Fitting a minibinder to a dynein motor domain

A phenylalanine flanked by two glutamates marks this site, putting a greasy ring right beside negative charge. It belongs to the target, a eukaryotic protein containing the hydrolytic ATP-binding motor region of a dynein heavy chain. The binder is a helical minibinder of 64 residues.

Target sequence: MRRTNRLITKEAIYFYNHRKTRVDWMLDYQGMVVLAANQVWWTWEVEDVFKRMSQGEKQALKQYAKKMHKLIDDLVRRITQPLKKNDRRKINTVLIIDVHARDIVDTFVRDSITDAREFEWESQLRFYWVKEPDELFVRQCSAQFSYGYEYMGLNGRLVITPLTDRIYLTLTQVL

Starting binder: GMSEARRQHKIAKARRYIAQYEAKIARAEAQDPDDEEDRAERRFRLARLRNMLEFLRKFLARLQ

The predicted pose of the binder on its target:
């Protein structure tokens, strides 16, 4: 039975924390799957931080920012070691996305953004695996879109930038 | 539970964002691209900006 990009992405989301290192996990999946699953985990982790802060953990946001800085340092260190050409490209792509995500979280620390309902979070492209109907959705403010897996693999049009306007434009064209 | 000072800070911030997005929309509406590809990009950019502005206006209304 052929696996679909949807099912492979669901698997990658599930196994995110089931490898020795995050880099080992990234090397087990194609780049487009890694990018989607990485965004789902970033969304979940940021929202978990906001929930923990509402429950009295006042340092949770700062601690998460430090975790993101460390994750980026780990990627930088790994790309200075031997890698296959396509693996290096994949890690560099994730690094660019992680730097953008880290900068967003650093802004939340600086500006005391501590609630998931604030515009600074709601305006981000937020990735959710929704059990019913068992699919990946992207949300931004009041808009929701089904994730278009074919864009990430069909024509190589994923734009690797810290600015997400191209990705957003591509996603809204599916709807 | 939010303090009055924090609520007023959020109101002021929301109003600044609203002004910023209104300006971005006005600039995008003033463009007159010749190319259909550029016109399509403008339409999608406007849809995104309007969605964000609608969110901000609802958010501000809930604070007041």

Every structure and every change in binding described here is computed, not measured.

At the start, the binder's Y17 and Y21 on helix 1, and M52, F55 and L56 on helix 2, gather around that phenylalanine, the target's F119. The binder's K13 forms salt bridges with the flanking E118 and E120. Each round mutates the best binder so far, called the parent, and is judged against it.

Round 1. Q: If Y17K and N51Y are made, does predicted binding suffer? A: Yes, badly. In the parent, Y17 rests against the target's F119 and hydrogen bonds to E120, while N51 hydrogen bonds to the target's S142 and the backbone of Q140. The variant has no reliable pose, and either mutation could be responsible. The parent stays.

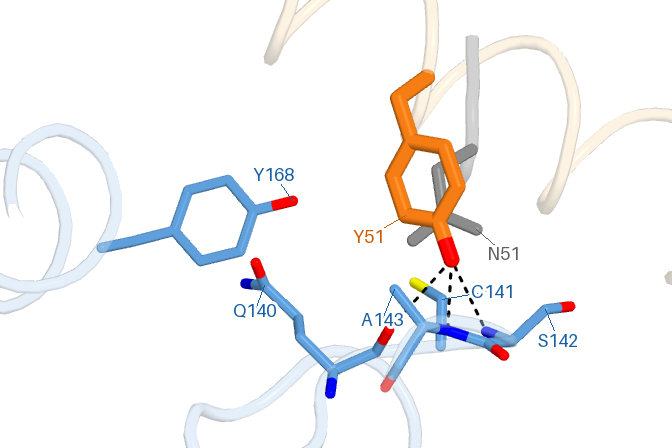
N51Y, with the old side chain in gray, the new one in orange, and target residues including Q140, C141 and S142 in blue. Dashes in these pictures mark polar contacts in a single prediction; the discussion ignores those that don't recur across predictions.

Round 2. Q: After K13R and F55M, is the binder expected to attach better? A: No, far less well, and it cannot be placed with confidence. Arginine keeps the charge that K13 offers the target's glutamates, whereas methionine removes the ring that F55 lays against the target's F119, E122 and C141. Chemistry makes F55M the likelier cause, though this pair cannot prove it.

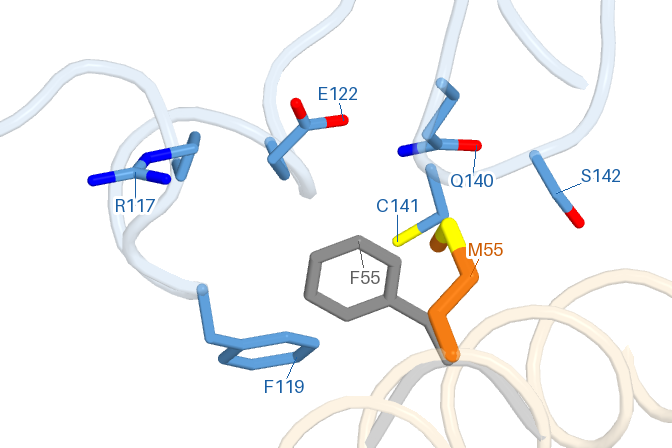
F55M, overlaid on the parent's pose, near the target's F119, E122 and C141.

Round 3. Q: Is the predicted effect of A14T on affinity positive, negative or null? A: Positive. Neither alanine nor threonine at this helix 1 position keeps up any contact with the target, so the contacts do not explain the gain. A14T is carried forward.

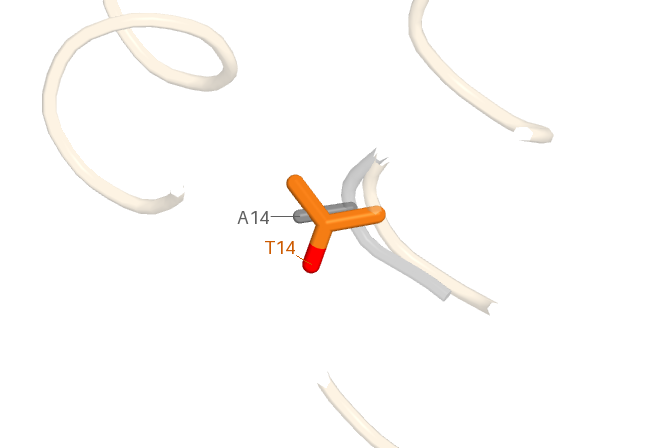
A14T, with no target residue near enough to be drawn.

Round 4. Q: Should I prioritize E41K with F59K when choosing binders to make? A: There is no particular reason to, as predicted binding is about the same. On helix 2, position 41 lets go of the target's L169, while K59 hydrogen bonds to the backbone of the target's R117, which F59 only grazes. The pose shifts, separating N51 from the target's S142 and M52 from its F119. Gains and losses may cancel, and the parent stays.

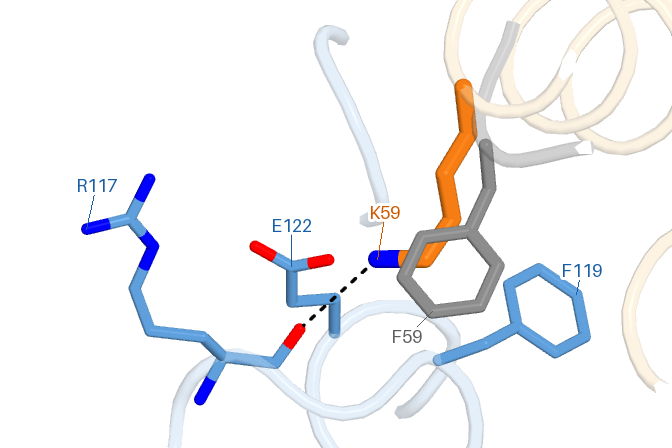
F59K beside the target's R117, F119 and E122.

Round 5. Q: If F55M is made alone, does modelled binding suffer? A: Yes, severely, and no dependable pose remains. This mutation is therefore enough to account for round 2. Methionine is hydrophobic too, so the target's F119, E122 and C141 seem to need more than grease, probably the broad, rigid face of a ring.

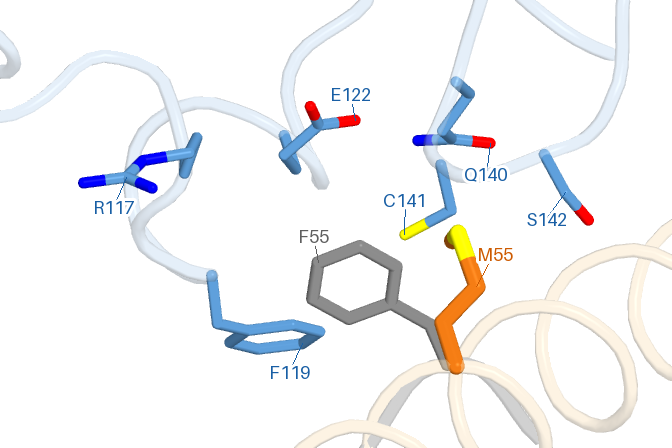
F55M, laid onto the parent's pose, with the target's F119, E122 and C141.

Round 6. Q: With K13N and M52W, is the binder predicted to attach better? A: No, much less well, and its placement becomes uncertain. Asparagine lacks the charge behind K13's salt bridges. M52 nestles among the target's F119, S123, Q140 and C141, where tryptophan may be too bulky. The two effects cannot be separated here.

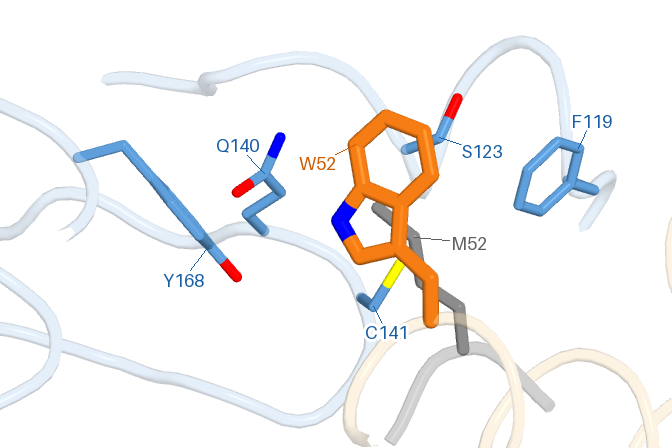
M52W among the target's F119, S123, Q140 and C141.

Round 7. Q: Is the computed effect of L56K on affinity positive, negative or null? A: Strongly negative. The parent's L56 sits against the target's F119, and the variant has no convincing pose. A likely reason is that lysine brings a charge, costly to take out of water, into a nonpolar contact.

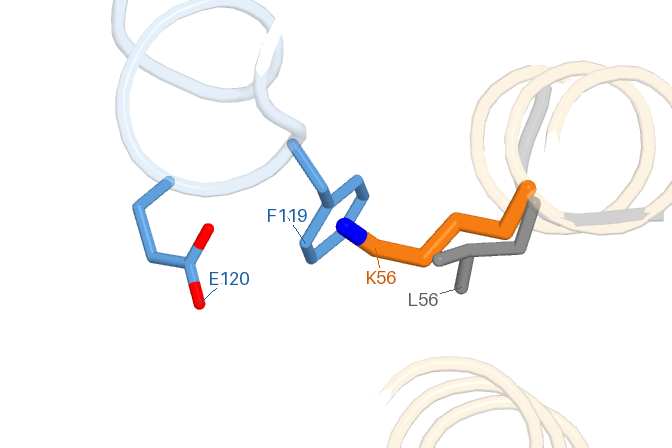
L56K, overlaid on the parent's pose, by the target's F119 and E120.

Round 8. Q: Should I prioritize the combination of Y17K, R48K and N51Y? A: No, predicted binding falls steeply. This repeats round 1 and also replaces R48, which forms a salt bridge with the target's D165 and leans on its Q140 and Y168. Again no trustworthy pose emerges. R48K does not rescue the other two mutations, and its own effect is hidden.

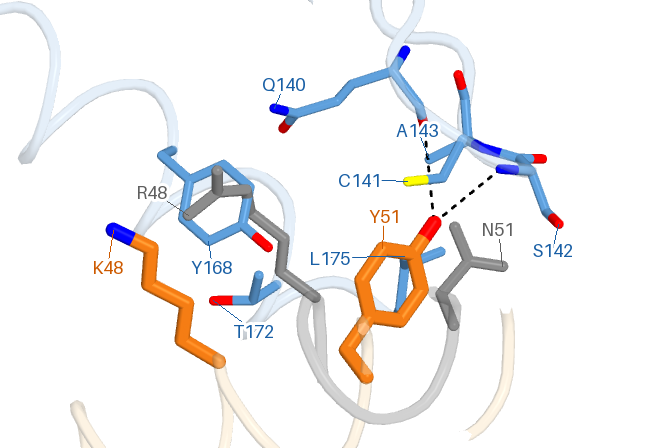
N51Y and R48K near the target's Q140, S142 and Y168.

Round 9. Q: If K13H, N51Y and L56E are made, does predicted binding suffer? A: Yes, greatly, and the binder finds no clear seat. Three kinds of contact with the target are at stake together: salt bridges to E118 and E120, hydrogen bonds to Q140 and S142, and packing on F119. A charge at binder position 56 echoes round 7, but no single mutation can be blamed.

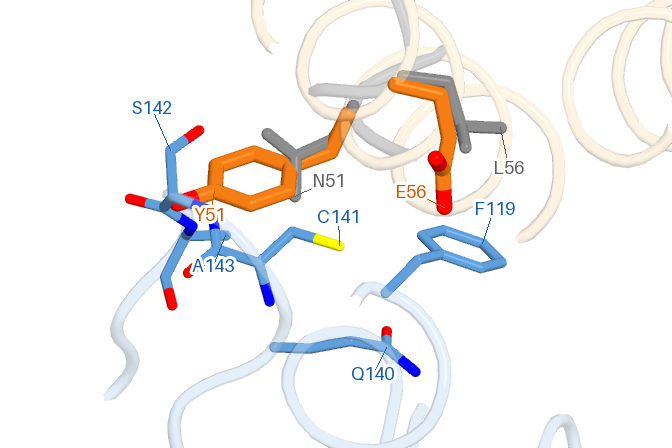
N51Y and L56E, laid onto the parent's pose, with the target's F119, Q140 and S142.

Round 10. Q: After E41L, A47F and F59E, is the binder expected to attach better? A: Yes, it is. Where A47 has no lasting contact, F47 lies against the target's strand residues A143 and F145. Position 41 moves from the target's L169 to T161, and position 59 gives up its faint touch on R117. As the pose shifts, R48 also reaches the target's F145, and N51 loses its hydrogen bonds. The added nonpolar packing plausibly helps, though no mutation is isolated. All three join the parent.

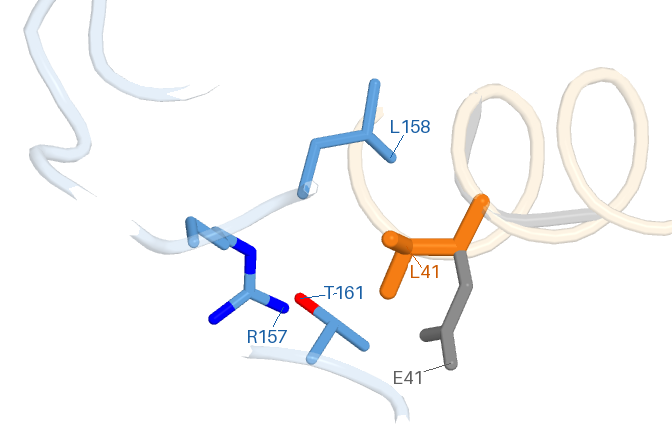
E41L, with the old binder laid onto the new pose, near the target's R157, L158 and T161.

Round 11. Q: Is the predicted effect of K13L, F47P and N51L positive, negative or null? A: Negative, by a wide margin. The binder takes a different pose, with position 13 leaving the target's glutamates for its C141 and S142. P47 loses the packing on the target's A143 and F145, and L51 lacks even the light contacts of N51. Lost charge, a lost ring and proline's tendency to break helices could all contribute.

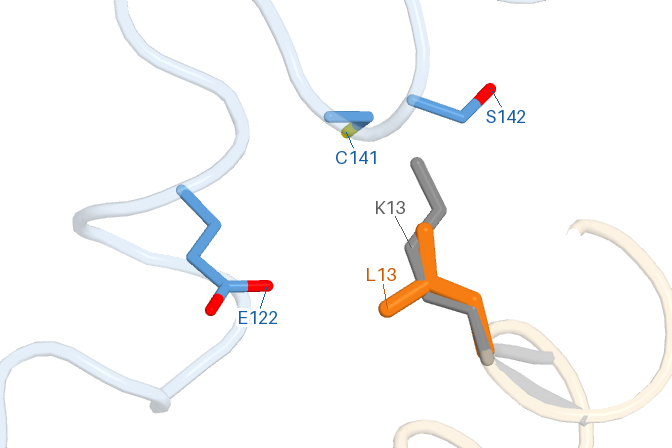
K13L, with the old binder laid onto the new pose, by the target's E122, C141 and S142.

Round 12. Q: Does Y17F deserve priority among binders to make? A: No, predicted binding falls. The ring still meets the target's F119 and E120, but without the hydroxyl it cannot hydrogen bond to E120. The pose shifts, giving the target's R166 a salt bridge from the binder's D38 and contact with L41. These do not make up the loss, which suggests that the hydroxyl matters.

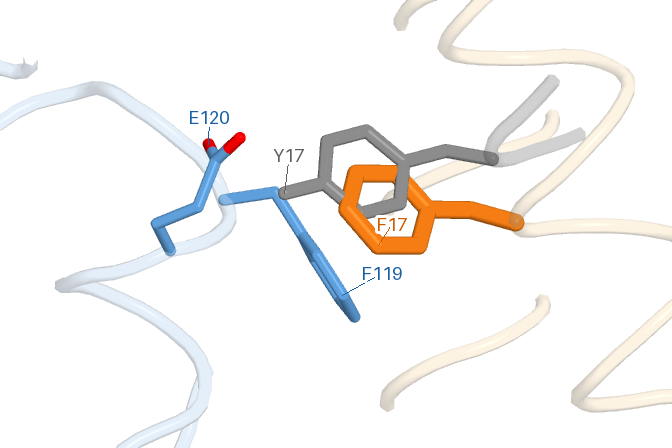
Y17F next to the target's F119 and E120.

Round 13. Q: If K10N is made, does computed binding suffer? A: Yes, it does. K10, on helix 1, only brushes the target's E118, and asparagine makes no stable contact, although N51 regains its hydrogen bond to the target's S142. Opposite charges attract at a distance, so lysine may help near this acidic patch even without a salt bridge.

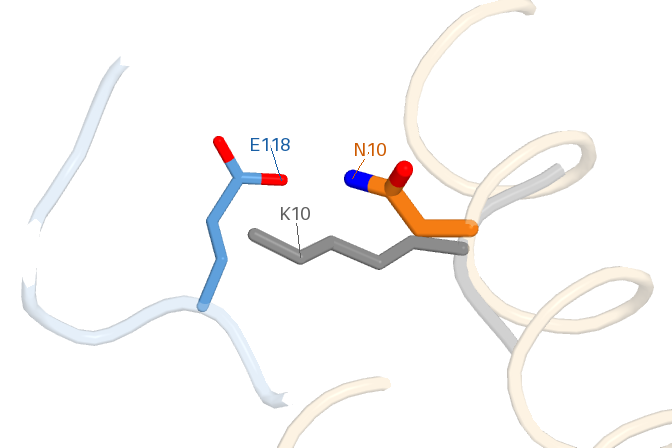
K10N with the target's E118.

Round 14. Q: With L56Y, is the binder predicted to attach better? A: No, far less well, and no pose can be trusted. Tyrosine might seem a natural partner for the target's F119, but it is larger and more polar than leucine. Together with the lysine and glutamate variants, this suggests that position 56 needs a compact, nonpolar side chain.

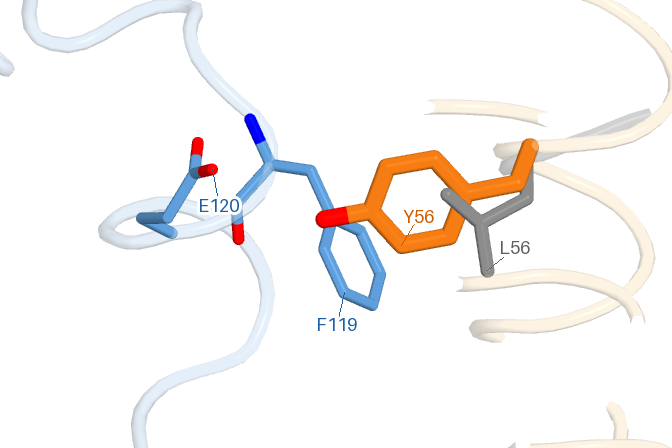
L56Y, overlaid on the parent's pose, beside the target's F119 and E120.

Round 15. Q: Is the modelled effect of F55V on affinity positive, negative or null? A: Negative. The binder settles into a different pose, where valine touches the target's F119 and L171 and no longer its E122 or C141. Like methionine, valine appears unable to stand in for the flat aromatic surface.

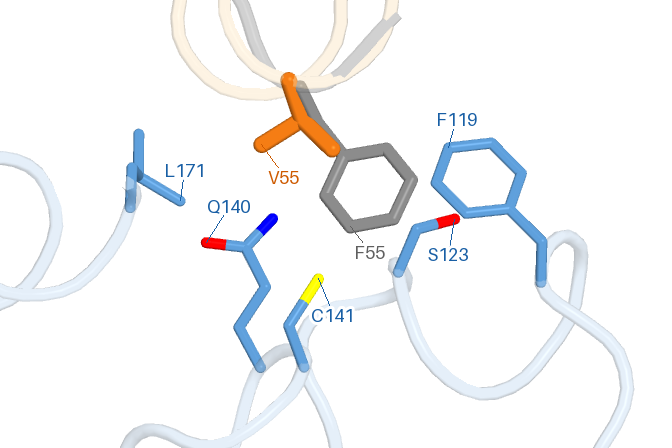
F55V, with the old binder laid onto the new pose, near the target's F119, C141 and L171.

Round 16. Q: Should I prioritize M52T? A: No, predicted binding drops sharply. Threonine still touches the target's F119 and C141 but misses S123 and Q140. In the shifted pose, N51 hydrogen bonds to the backbone of the target's Q140, while R48 comes off the target's F145. Methionine's long, flexible chain probably fills a space that threonine leaves partly empty and tryptophan may overfill.

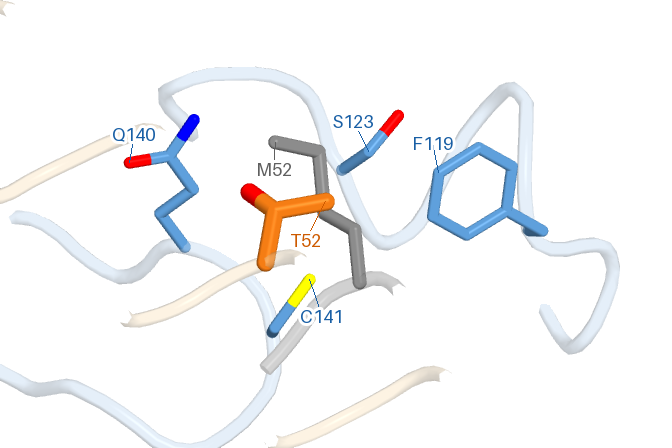
M52T amid the target's F119, S123, Q140 and C141.

Round 17. Q: If K13R and R48I are made, does predicted binding suffer? A: No, it holds about steady. R13 keeps the salt bridges to the target's E118 and E120. I48 loses the target's F145 but stays against Q140, adding a backbone hydrogen bond to it. The pose shifts: the binder's E37, F44 and N51 pick up the target's R166, L171 and Q140 respectively, while M52 leaves the target's Q140 and C141. The trade looks even, and the parent stays.

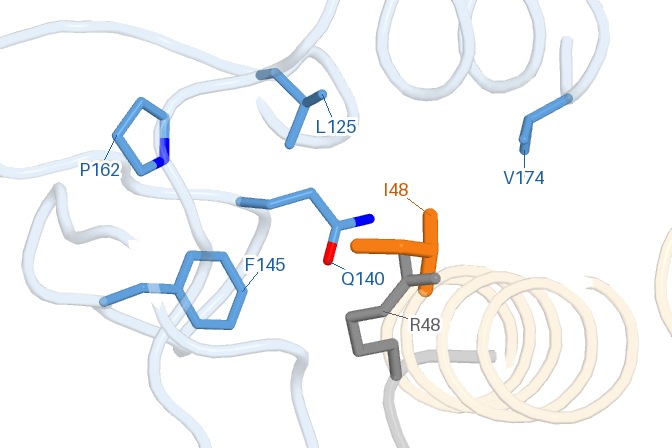
R48I near the target's L125, Q140 and F145.

Round 18. Q: After Y21I and F44W, is the binder expected to attach better? A: Yes, predicted binding improves. I21 gives up the tyrosine's contact with the target's F119. On helix 2, where F44 meets only the target's F145, tryptophan spreads across L125, F145 and D165. The pose shifts so that the target's Q140 gains a backbone hydrogen bond with R48 and a hydrogen bond with N51, while its F145 loses R48 and its C141 loses M52. The larger ring is a plausible source of the gain, but neither mutation is tested alone. Both are carried forward.

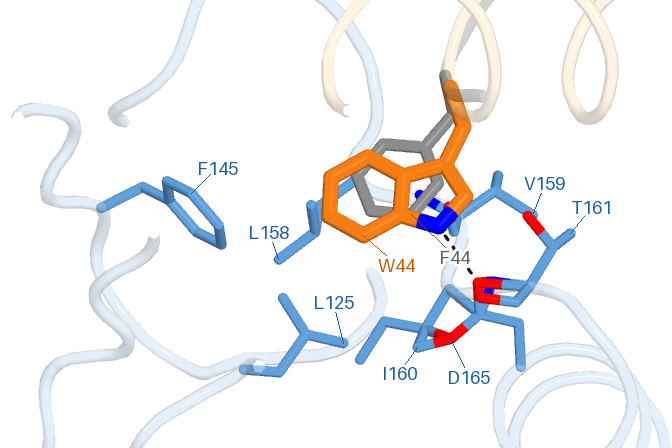
F44W, with the old binder laid onto the new pose, by the target's L125, F145 and D165.

Round 19. Q: Is the predicted effect of W44I with R48K positive, negative or null? A: Negative. I44 leaves the tryptophan's patch for the target's Y168, L169 and T172. K48 trades the target's L125 and Q140 for a salt bridge with D165 and contact with Y168. The binder's E37 also pairs with the target's R157, and F47 touches its A143. These new contacts apparently count for less than the old ones, and the parent stays.

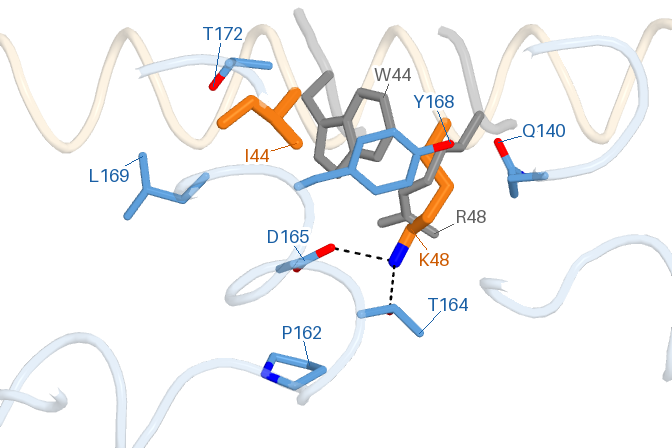
W44I and R48K with the target's Q140, D165, Y168, L169 and T172.

The best design is the one from round 18, carrying A14T, Y21I, E41L, F44W, A47F and F59E. It is predicted to bind far better than the start, and its interface is modelled with confidence.

Final binder: GMSEARRQHKIAKTRRYIAQIEAKIARAEAQDPDDEEDRALRRWRLFRLRNMLEFLRKELARLQ

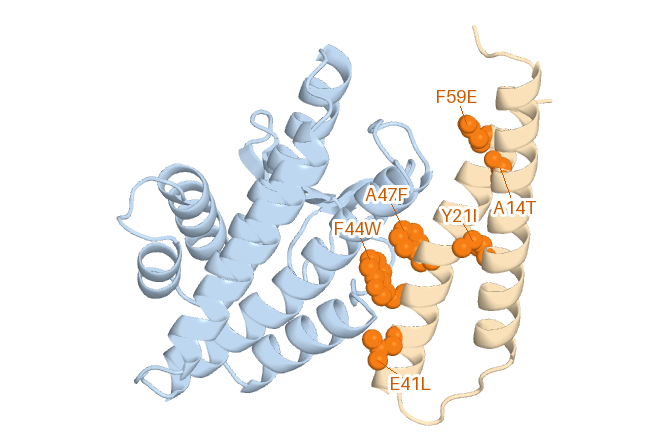
The whole final complex, with the target in pale blue, the binder in pale orange, and side chains that differ from the start as orange spheres.

So what does this target want? Above all, the predictions favor a closely fitted hydrophobic cluster around its F119. The binder supplies an aromatic ring at 55, a long, flexible methionine at 52, a leucine at 56, and a tyrosine at 17 whose hydroxyl reaches the target's E120. Beside the cluster, they favor positive charge at binder positions 10 and 13, facing the target's glutamates, with either lysine or arginine apparently serving at 13.

They also favor covering a second patch around the target's F145 with aromatics, tryptophan at 44 and phenylalanine at 47, although each arrives alongside other mutations. The binder's R48 and N51 hold the target's Q140, and its E37 pairs with the target's R166, but these polar contacts come and go as the pose moves. Threonine at 14 is favored for reasons the contacts do not reveal.

What the predictions disfavor is losing the ring at 55, shortening 52, putting charge or a bulky ring at 56, and removing the hydroxyl at 17 or the lysine at 10. Tyrosine at 51, proline at 47 and uncharged residues at 13 also call for caution, though they are tried only in combinations.